# An antibody Fv against a Trm112 family protein

A surface that mixes aliphatic side chains, arginines and exposed backbone poses an awkward chemical problem: a partner has to cover the greasy parts while repaying each polar group it takes away from water. Here that surface belonged to a Trm112 family protein from a Planctomycetales bacterium, and the binder was an antibody Fv. The structures and the changes in binding all came from a computational model assessing predicted interfaces, and none was measured.

Target sequence: MVNIADELLLRLQCPVTRQPLLNAKPHVLDRANDLINERKLTNRSGETVEDGLEHGLIDQAGLWLYAIRDGIVCLLADEAIALNHIGIQQDEAKE

Starting Fv: VH: EVQLVESGGGLVQPGGSLRLSCAASGFTFSIYAMHWVRQAPGKGLEWVASIDPINGGTSYADSVKGRFTISADTSKNTAYLQMNSLRAEDTAVYYCARSAIFLLREGDIVPVLRYWGQGTLVTVSS VL: DIQMTQSPSSLSASVGDRVTITCRASQSISNELAWYQQKPGKAPKLLIYSASRLLSGVPSRFSGSRSGTDFTLTISSLQPEDFATYYCQQLYSYPWTFGQGTKVEIK

Numbering runs sequentially along each chain, without an antibody scheme. In the starting model, CDR-H3 lay along the target strand around I72–C74, making backbone hydrogen bonds from VH A100, F102 and L104 to target L75, V73 and G71, respectively. CDR-H1 met target Q13, VH D52 paired with target R11, and VL Y49 and R53 covered target I72. Each variant was compared with the parent sequence, meaning the best design up to that point.

## Variant 1

In the VH Y32→L/VH A100→V/VL R53→H variant, predicted recognition of the target was much poorer. VH Y32 had hydrogen-bonded to the backbone of target Q13, which a leucine side chain cannot do, and histidine was a short, mostly neutral substitute for the arginine paired with target D70. Valine also added bulk where VH A100 met the backbone of target L75. The model found no reliable complex, and the three replacements could not be judged separately.

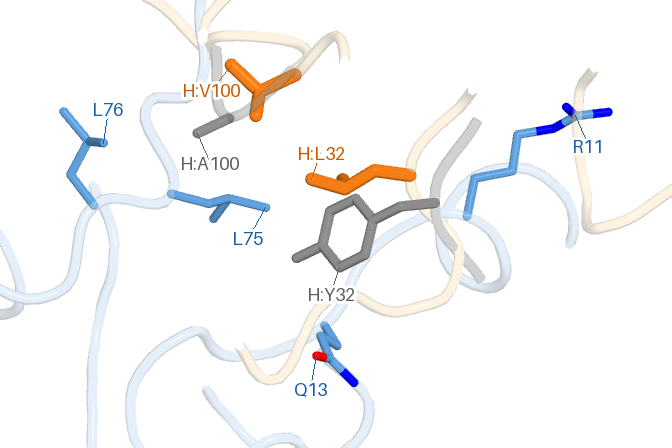
VH A100→V and Y32→L on the parent pose near target R11, Q13, L75 and L76, with old side chains gray, new ones orange and target residues blue. Only one of the repeated predictions is pictured each time, with dashes for its possible hydrogen bonds; the text follows the consensus of the predictions, so the two can differ.

## Variant 2

The VH Y115→G variant was predicted to bind far less strongly than the parent sequence. This CDR-H3 tyrosine had only grazed target L76, yet without it the Fv had no dependable placement. So light a contact hardly explained the loss. Perhaps the ring supported the base of the loop, or glycine made the backbone too flexible.

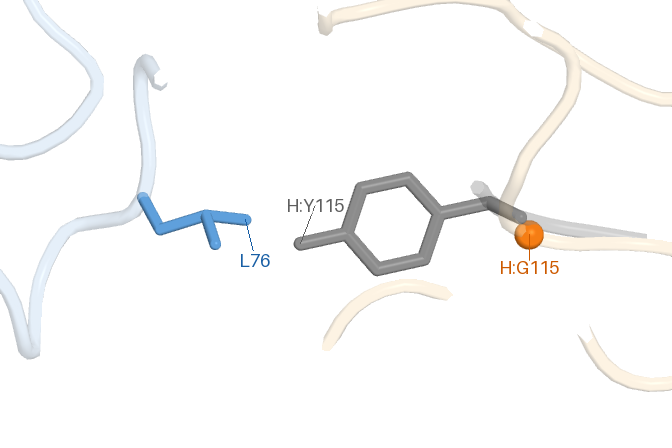
VH Y115→G on the parent pose, beside target L76.

## Variant 3

With VH T28→Q/I54→Q/I101→L/L104→V, modelled recognition fell well below that of the parent sequence. VH T28 had hydrogen-bonded to target Q13, and VH I54 had brushed target L10 and R11. In CDR-H3, I101 had rested on target C74, and L104 against target I4, I68 and G71. Changing side-chain reach in all three VH loops may have spoiled the fit, but no trustworthy structure emerged to show where.

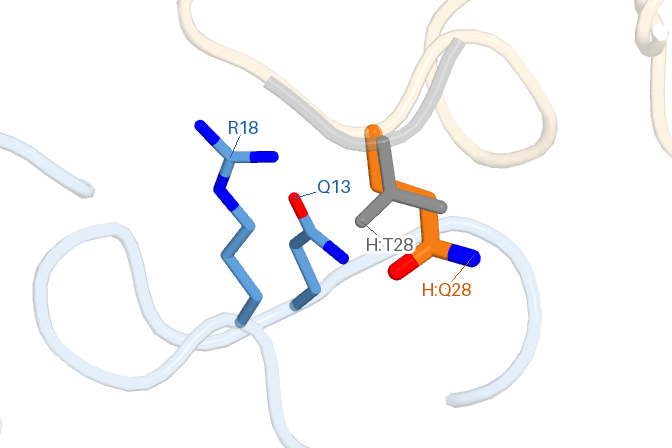
VH T28→Q on the parent pose, near target Q13 and R18.

## Variant 4

When VH I31→V was introduced, predicted binding improved. The isoleucine in CDR-H1 had lain against target L12 and Q13, whereas the valine lay against R11 and L12. Valine keeps the branched, nonpolar character with one carbon fewer, which may have let the loop settle closer to the aliphatic stem of target R11. This variant became the parent sequence.

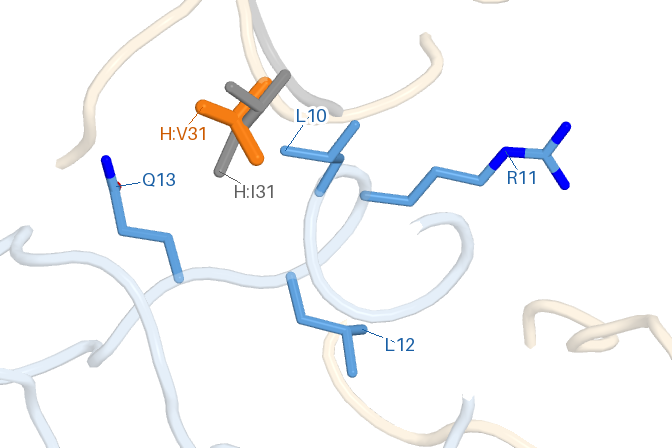
VH I31→V among target L10, R11, L12 and Q13.

## Variant 5

After VH I54→M, the Fv showed a large loss in predicted affinity. The CDR-H2 isoleucine had made only glancing contact with target L10 and R11, and the methionine variant could not be placed with confidence. The contacts offered little explanation, although a compact, branched side chain may have suited this spot better than a long, flexible one.

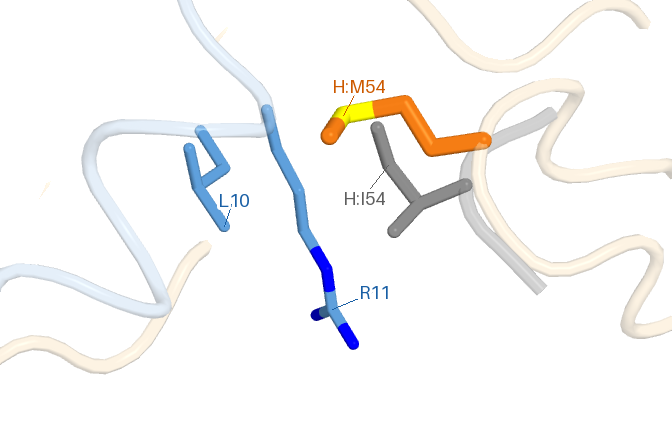
VH I54→M on the parent pose, near target L10 and R11.

## Variant 6

In the VH G26→K/A100→F/L104→T variant, computed recognition was far poorer, and the binding mode was uncertain. Lysine brought a positive charge to a position skirting target R18, and phenylalanine put a large ring beside the backbone bond to target L75. Threonine offered target I4 and I68 a shorter, more polar partner than leucine. Any of these could have been costly.

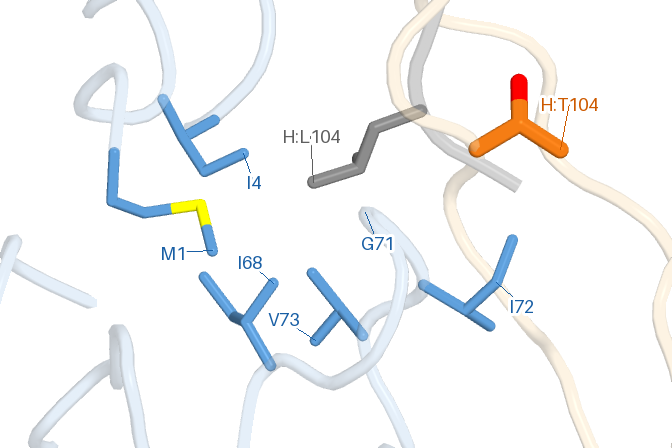
VH L104→T with target M1, I4, I68, G71, I72 and V73.

## Variant 7

The VH F27→M/VH D52→N/VL Y49→K variant appeared, in the model, to bind much less strongly than the parent sequence. VH F27 had been peripheral, near target Q13 and R18. Asparagine, however, lacked the charge with which VH D52 paired with target R11, and lysine replaced a framework ring that had covered target I72 and C74. These seemed the likelier causes, though there was no credible complex to inspect.

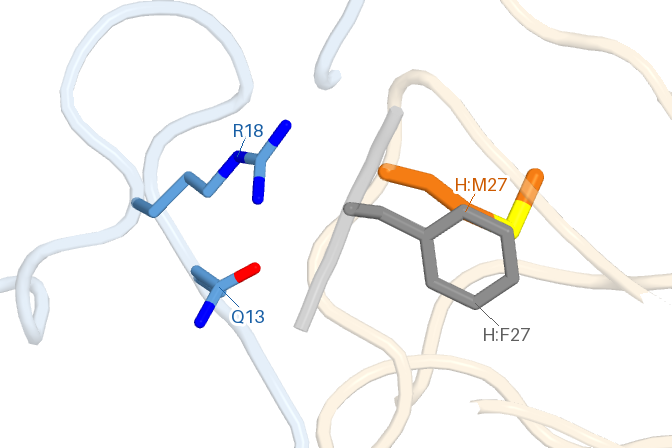
VH F27→M on the parent pose, near target Q13 and R18.

## Variant 8

For VH Y32→F/VH G107→L/VL L55→I, predicted recognition was greatly reduced relative to the parent sequence. Phenylalanine kept the ring of VH Y32 but lacked a hydroxyl for the backbone of target Q13. VH G107 and VL L55 had only skimmed target L8 and L76, respectively, although replacing a glycine can also restrict a loop. The pose became unreliable, and the hydroxyl could not be singled out.

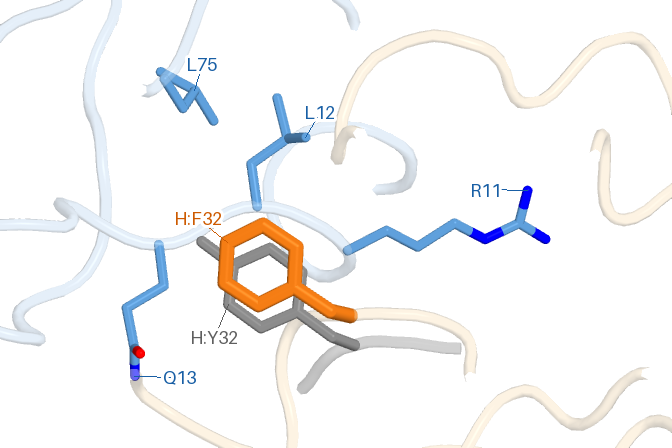
VH Y32→F on the parent pose, with target R11, L12, Q13 and L75.

## Variant 9

When VH F27→N was introduced, predicted binding stayed about the same. The phenylalanine's faint contacts with target Q13 and R18 disappeared, and asparagine found no lasting partner. Elsewhere, VH V31 gained a backbone hydrogen bond to target Q13, and VH L104 traded target I68 for V73, while VH F102 and I109 lost their packing on target V73 and L8, respectively. These shifts apparently balanced, and the replacement was not kept.

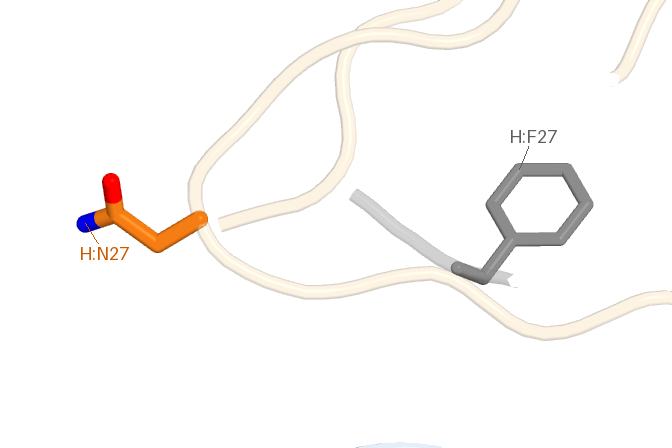
VH F27→N with the parent laid onto the new pose and no target residue close enough to draw.

## Variant 10

After VH V31→N/A100→T/L104→D, predicted affinity dropped sharply, and no convincing pose remained. All three replacements put polar groups where nonpolar ones had been: against target R11 and L12, beside target L75, and among target I4, I68 and G71. Aspartate at VH 104 looked especially unsuitable, since burying a charge against isoleucines is expensive, but it was not tested alone.

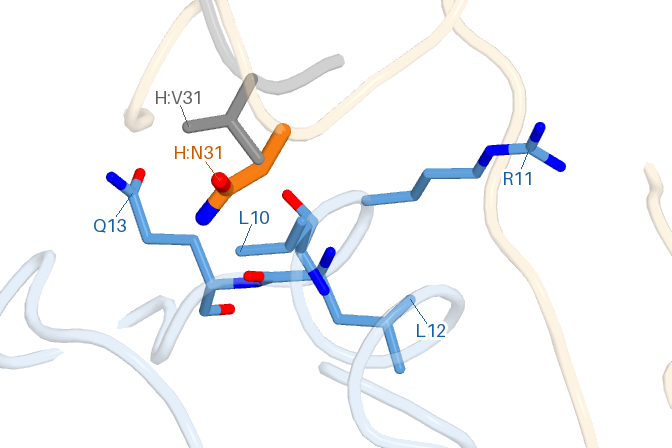
VH V31→N on the parent pose, near target L10, R11, L12 and Q13.

## Variant 11

In the VH I101→Y variant, modelled recognition was much poorer. The isoleucine had sat on target C74, between the residues that hydrogen-bonded to the backbone of target L75 and V73. A tyrosine ring may have fitted badly in that tight register, although the variant gave no firm structure to confirm it.

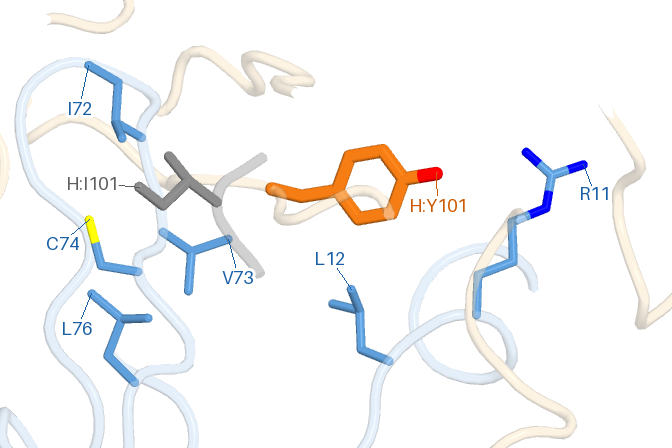
VH I101→Y on the parent pose, with target R11, L12, I72, V73, C74 and L76.

## Variant 12

The VH F27→Y/V31→I/G107→D variant was predicted to bind more strongly than the parent sequence. VH Y27 now brushed target R44, the restored I31 packed against target Q13 instead of R11 and L12, and D107 stayed at the fringe of target L8. VH L104 added packing on target V73, and VH I109 exchanged packing on target R11 for a backbone hydrogen bond to it.

The new contacts hinted at a resettled CDR-H3, but no single replacement could take the credit. Valine at VH 31, helpful earlier, was evidently dispensable in this context. All three replacements were carried forward.

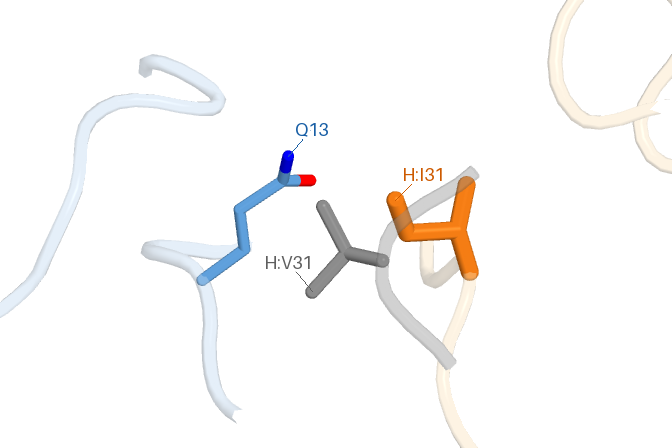
VH V31→I beside target Q13, with the parent laid onto the new pose.

## Variant 13

With VH I54→M/F102→Y/D107→G, computed recognition was far below that of the parent sequence, and the placement was doubtful. VH I54 had by then been packing on target R11 and L12, and F102 on target L12, V73 and L75, while D107 remained marginal. Methionine at VH 54 had already been damaging alone, so this result said little about the other two replacements.

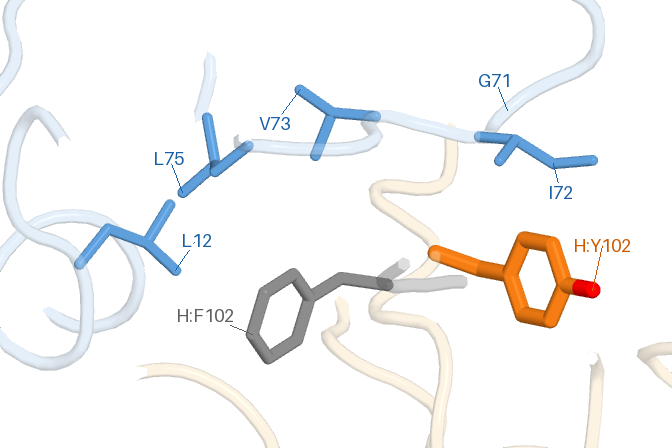
VH F102→Y with target L12, G71, I72, V73 and L75.

## Variant 14

When VH Y27→F/D52→N/P111→Q was introduced, predicted binding weakened greatly. VH Y27 had scarcely reached target R44, and P111 had no persistent contact, though proline may have stiffened CDR-H3. Neutralizing VH D52 again removed the charge opposite target R11. That was a plausible cause, but the complex was too poorly defined to separate it from a change in the loop.

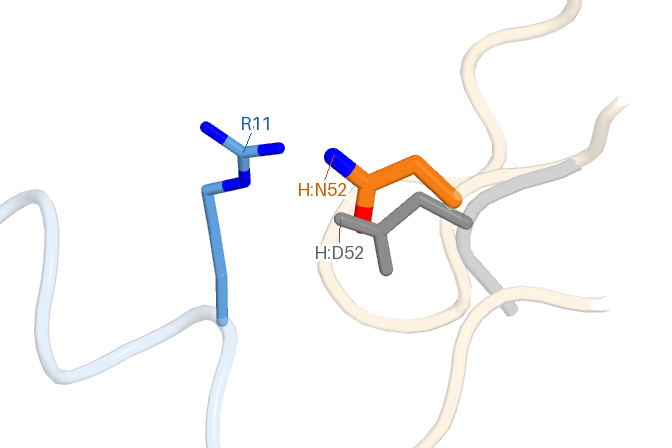
VH D52→N on the parent pose, facing target R11.

## Variant 15

After VH I101→L, the Fv lost much of its predicted affinity and had no well-defined pose. In this parent, the isoleucine had only light contact with target I72, V73 and C74, and leucine is just as large and nonpolar. Taken with the tyrosine result, this suggested that shape mattered. Isoleucine branches at the β-carbon, which favors an extended backbone and may have held CDR-H3 ready to pair with the target strand.

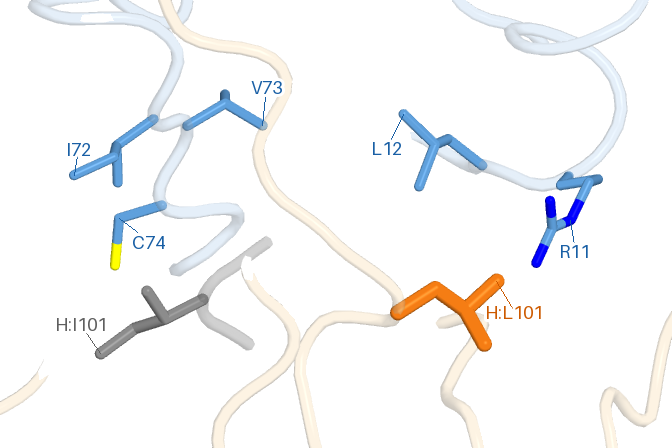
VH I101→L on the parent pose, with target R11, L12, I72, V73 and C74.

## Variant 16

In the VH Y27→N/VH F102→Y/VL Y49→F/VL S50→N variant, predicted recognition was better. VH N27 made a backbone hydrogen bond to target R18, which also gained VH S30 as a partner, and VH I31 reached target P15. VH Y32 left target L12 and the Q13 backbone to hydrogen-bond with the backbone of L75. VH Y102 kept the packing on target L12 and L75 and the backbone bond to V73, but no longer packed on V73. VL F49 still covered target I72, and VL N50 met it more fully than serine had.

A repositioned CDR-H1 and closer cover of target I72 may both have helped, although the replacements were not separated. All four entered the parent sequence.

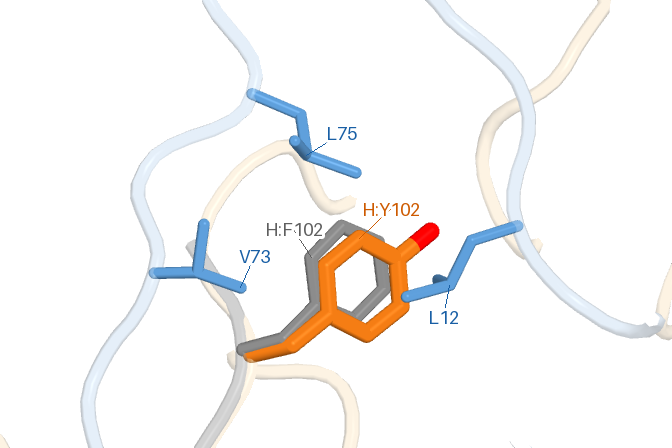
VH F102→Y with target L12, V73 and L75.

## Variant 17

The VH I31→N/D52→N/L104→D/D107→G variant was expected from the model to bind far less strongly than the parent sequence. It made a polar residue of the one covering target Q13 and P15, removed a countercharge to target R11, and put a carboxylate against target I4, I68 and V73. VH D107 had merely grazed target L8. No reliable arrangement was found, and the blame could not be divided.

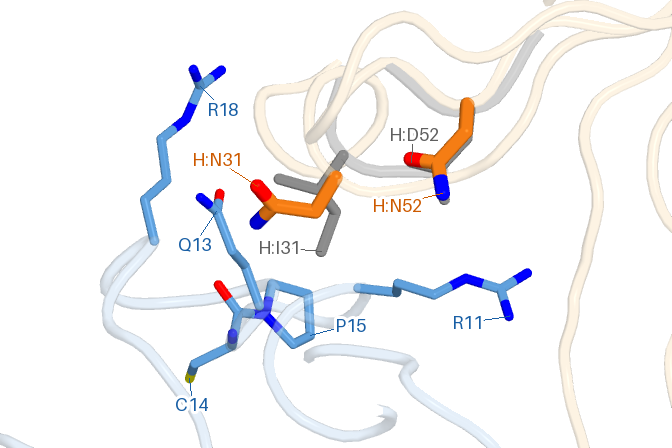
VH I31→N and D52→N on the parent pose, with target R11, Q13, C14, P15 and R18.

## Variant 18

For VH D52→S/N55→L/D108→G/Y115→M, predicted recognition was much poorer than in the parent sequence. VH D52 and D108 had both formed salt bridges with target R11, with N55 lying nearby, and VH Y115 had packed on target L76. None of the new residues held a stable contact. The hydrogen bonds from VH S30 to target R18 and from VH I109 to target R11 also disappeared, as did VH I31's packing on target P15. Stripping the acids from around R11 probably contributed, though VH Y115 was itself a sensitive position.

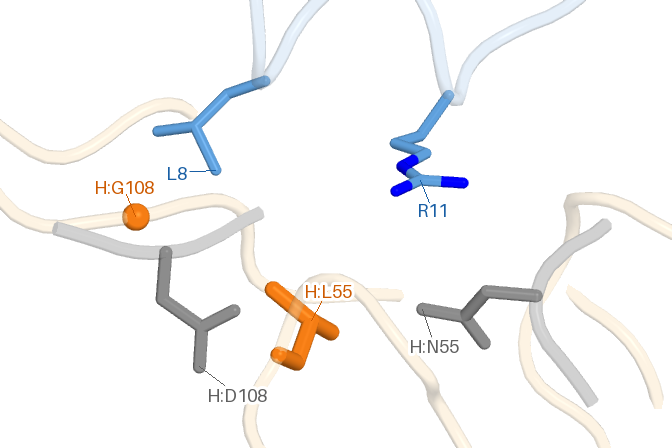
VH D108→G and N55→L near target L8 and R11.

## What this target wants from a binder

Variant 16 was the best design, with a confidently modelled interface and far better predicted binding than the starting Fv. It differed from the start by VH F27→N/F102→Y/G107→D and VL Y49→F/S50→N.

Final Fv: VH: EVQLVESGGGLVQPGGSLRLSCAASGNTFSIYAMHWVRQAPGKGLEWVASIDPINGGTSYADSVKGRFTISADTSKNTAYLQMNSLRAEDTAVYYCARSAIYLLREDDIVPVLRYWGQGTLVTVSS VL: DIQMTQSPSSLSASVGDRVTITCRASQSISNELAWYQQKPGKAPKLLIFNASRLLSGVPSRFSGSRSGTDFTLTISSLQPEDFATYYCQQLYSYPWTFGQGTKVEIK

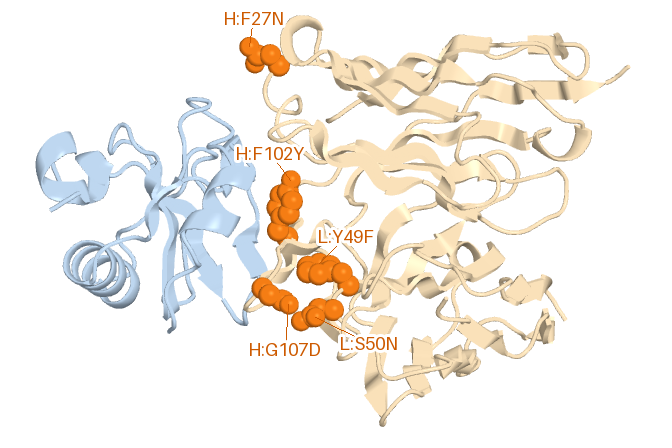
The whole final complex, with the target pale blue, the Fv pale orange and side chains that differ from the start as orange spheres.

The predictions favored a CDR-H3 whose backbone paired with target G71, V73 and L75. Along it, the preferred designs had a small alanine at VH 100, isoleucine at 101, an aromatic ring at 102 against target L12 and L75, and leucine at 104 against target I4 and I68. Target R11 was met by aspartates at VH 52 and 108, with isoleucines at VH 54 and 109 packed alongside. At the edges, the models favored a branched aliphatic residue at VH 31, tyrosines at VH 32 and 115, hydrogen-bond partners for target R18, and an aromatic residue at VL 49 over target I72. VH 27 accepted quite different side chains.

The clearest things to avoid, each predicted to be very costly alone, were leucine or tyrosine at VH 101, methionine at VH 54 and glycine at VH 115. The predictions also disfavored enlarging VH A100, making VH 31 or 104 polar, and removing the charge of VH D52, although those replacements were only seen in combinations.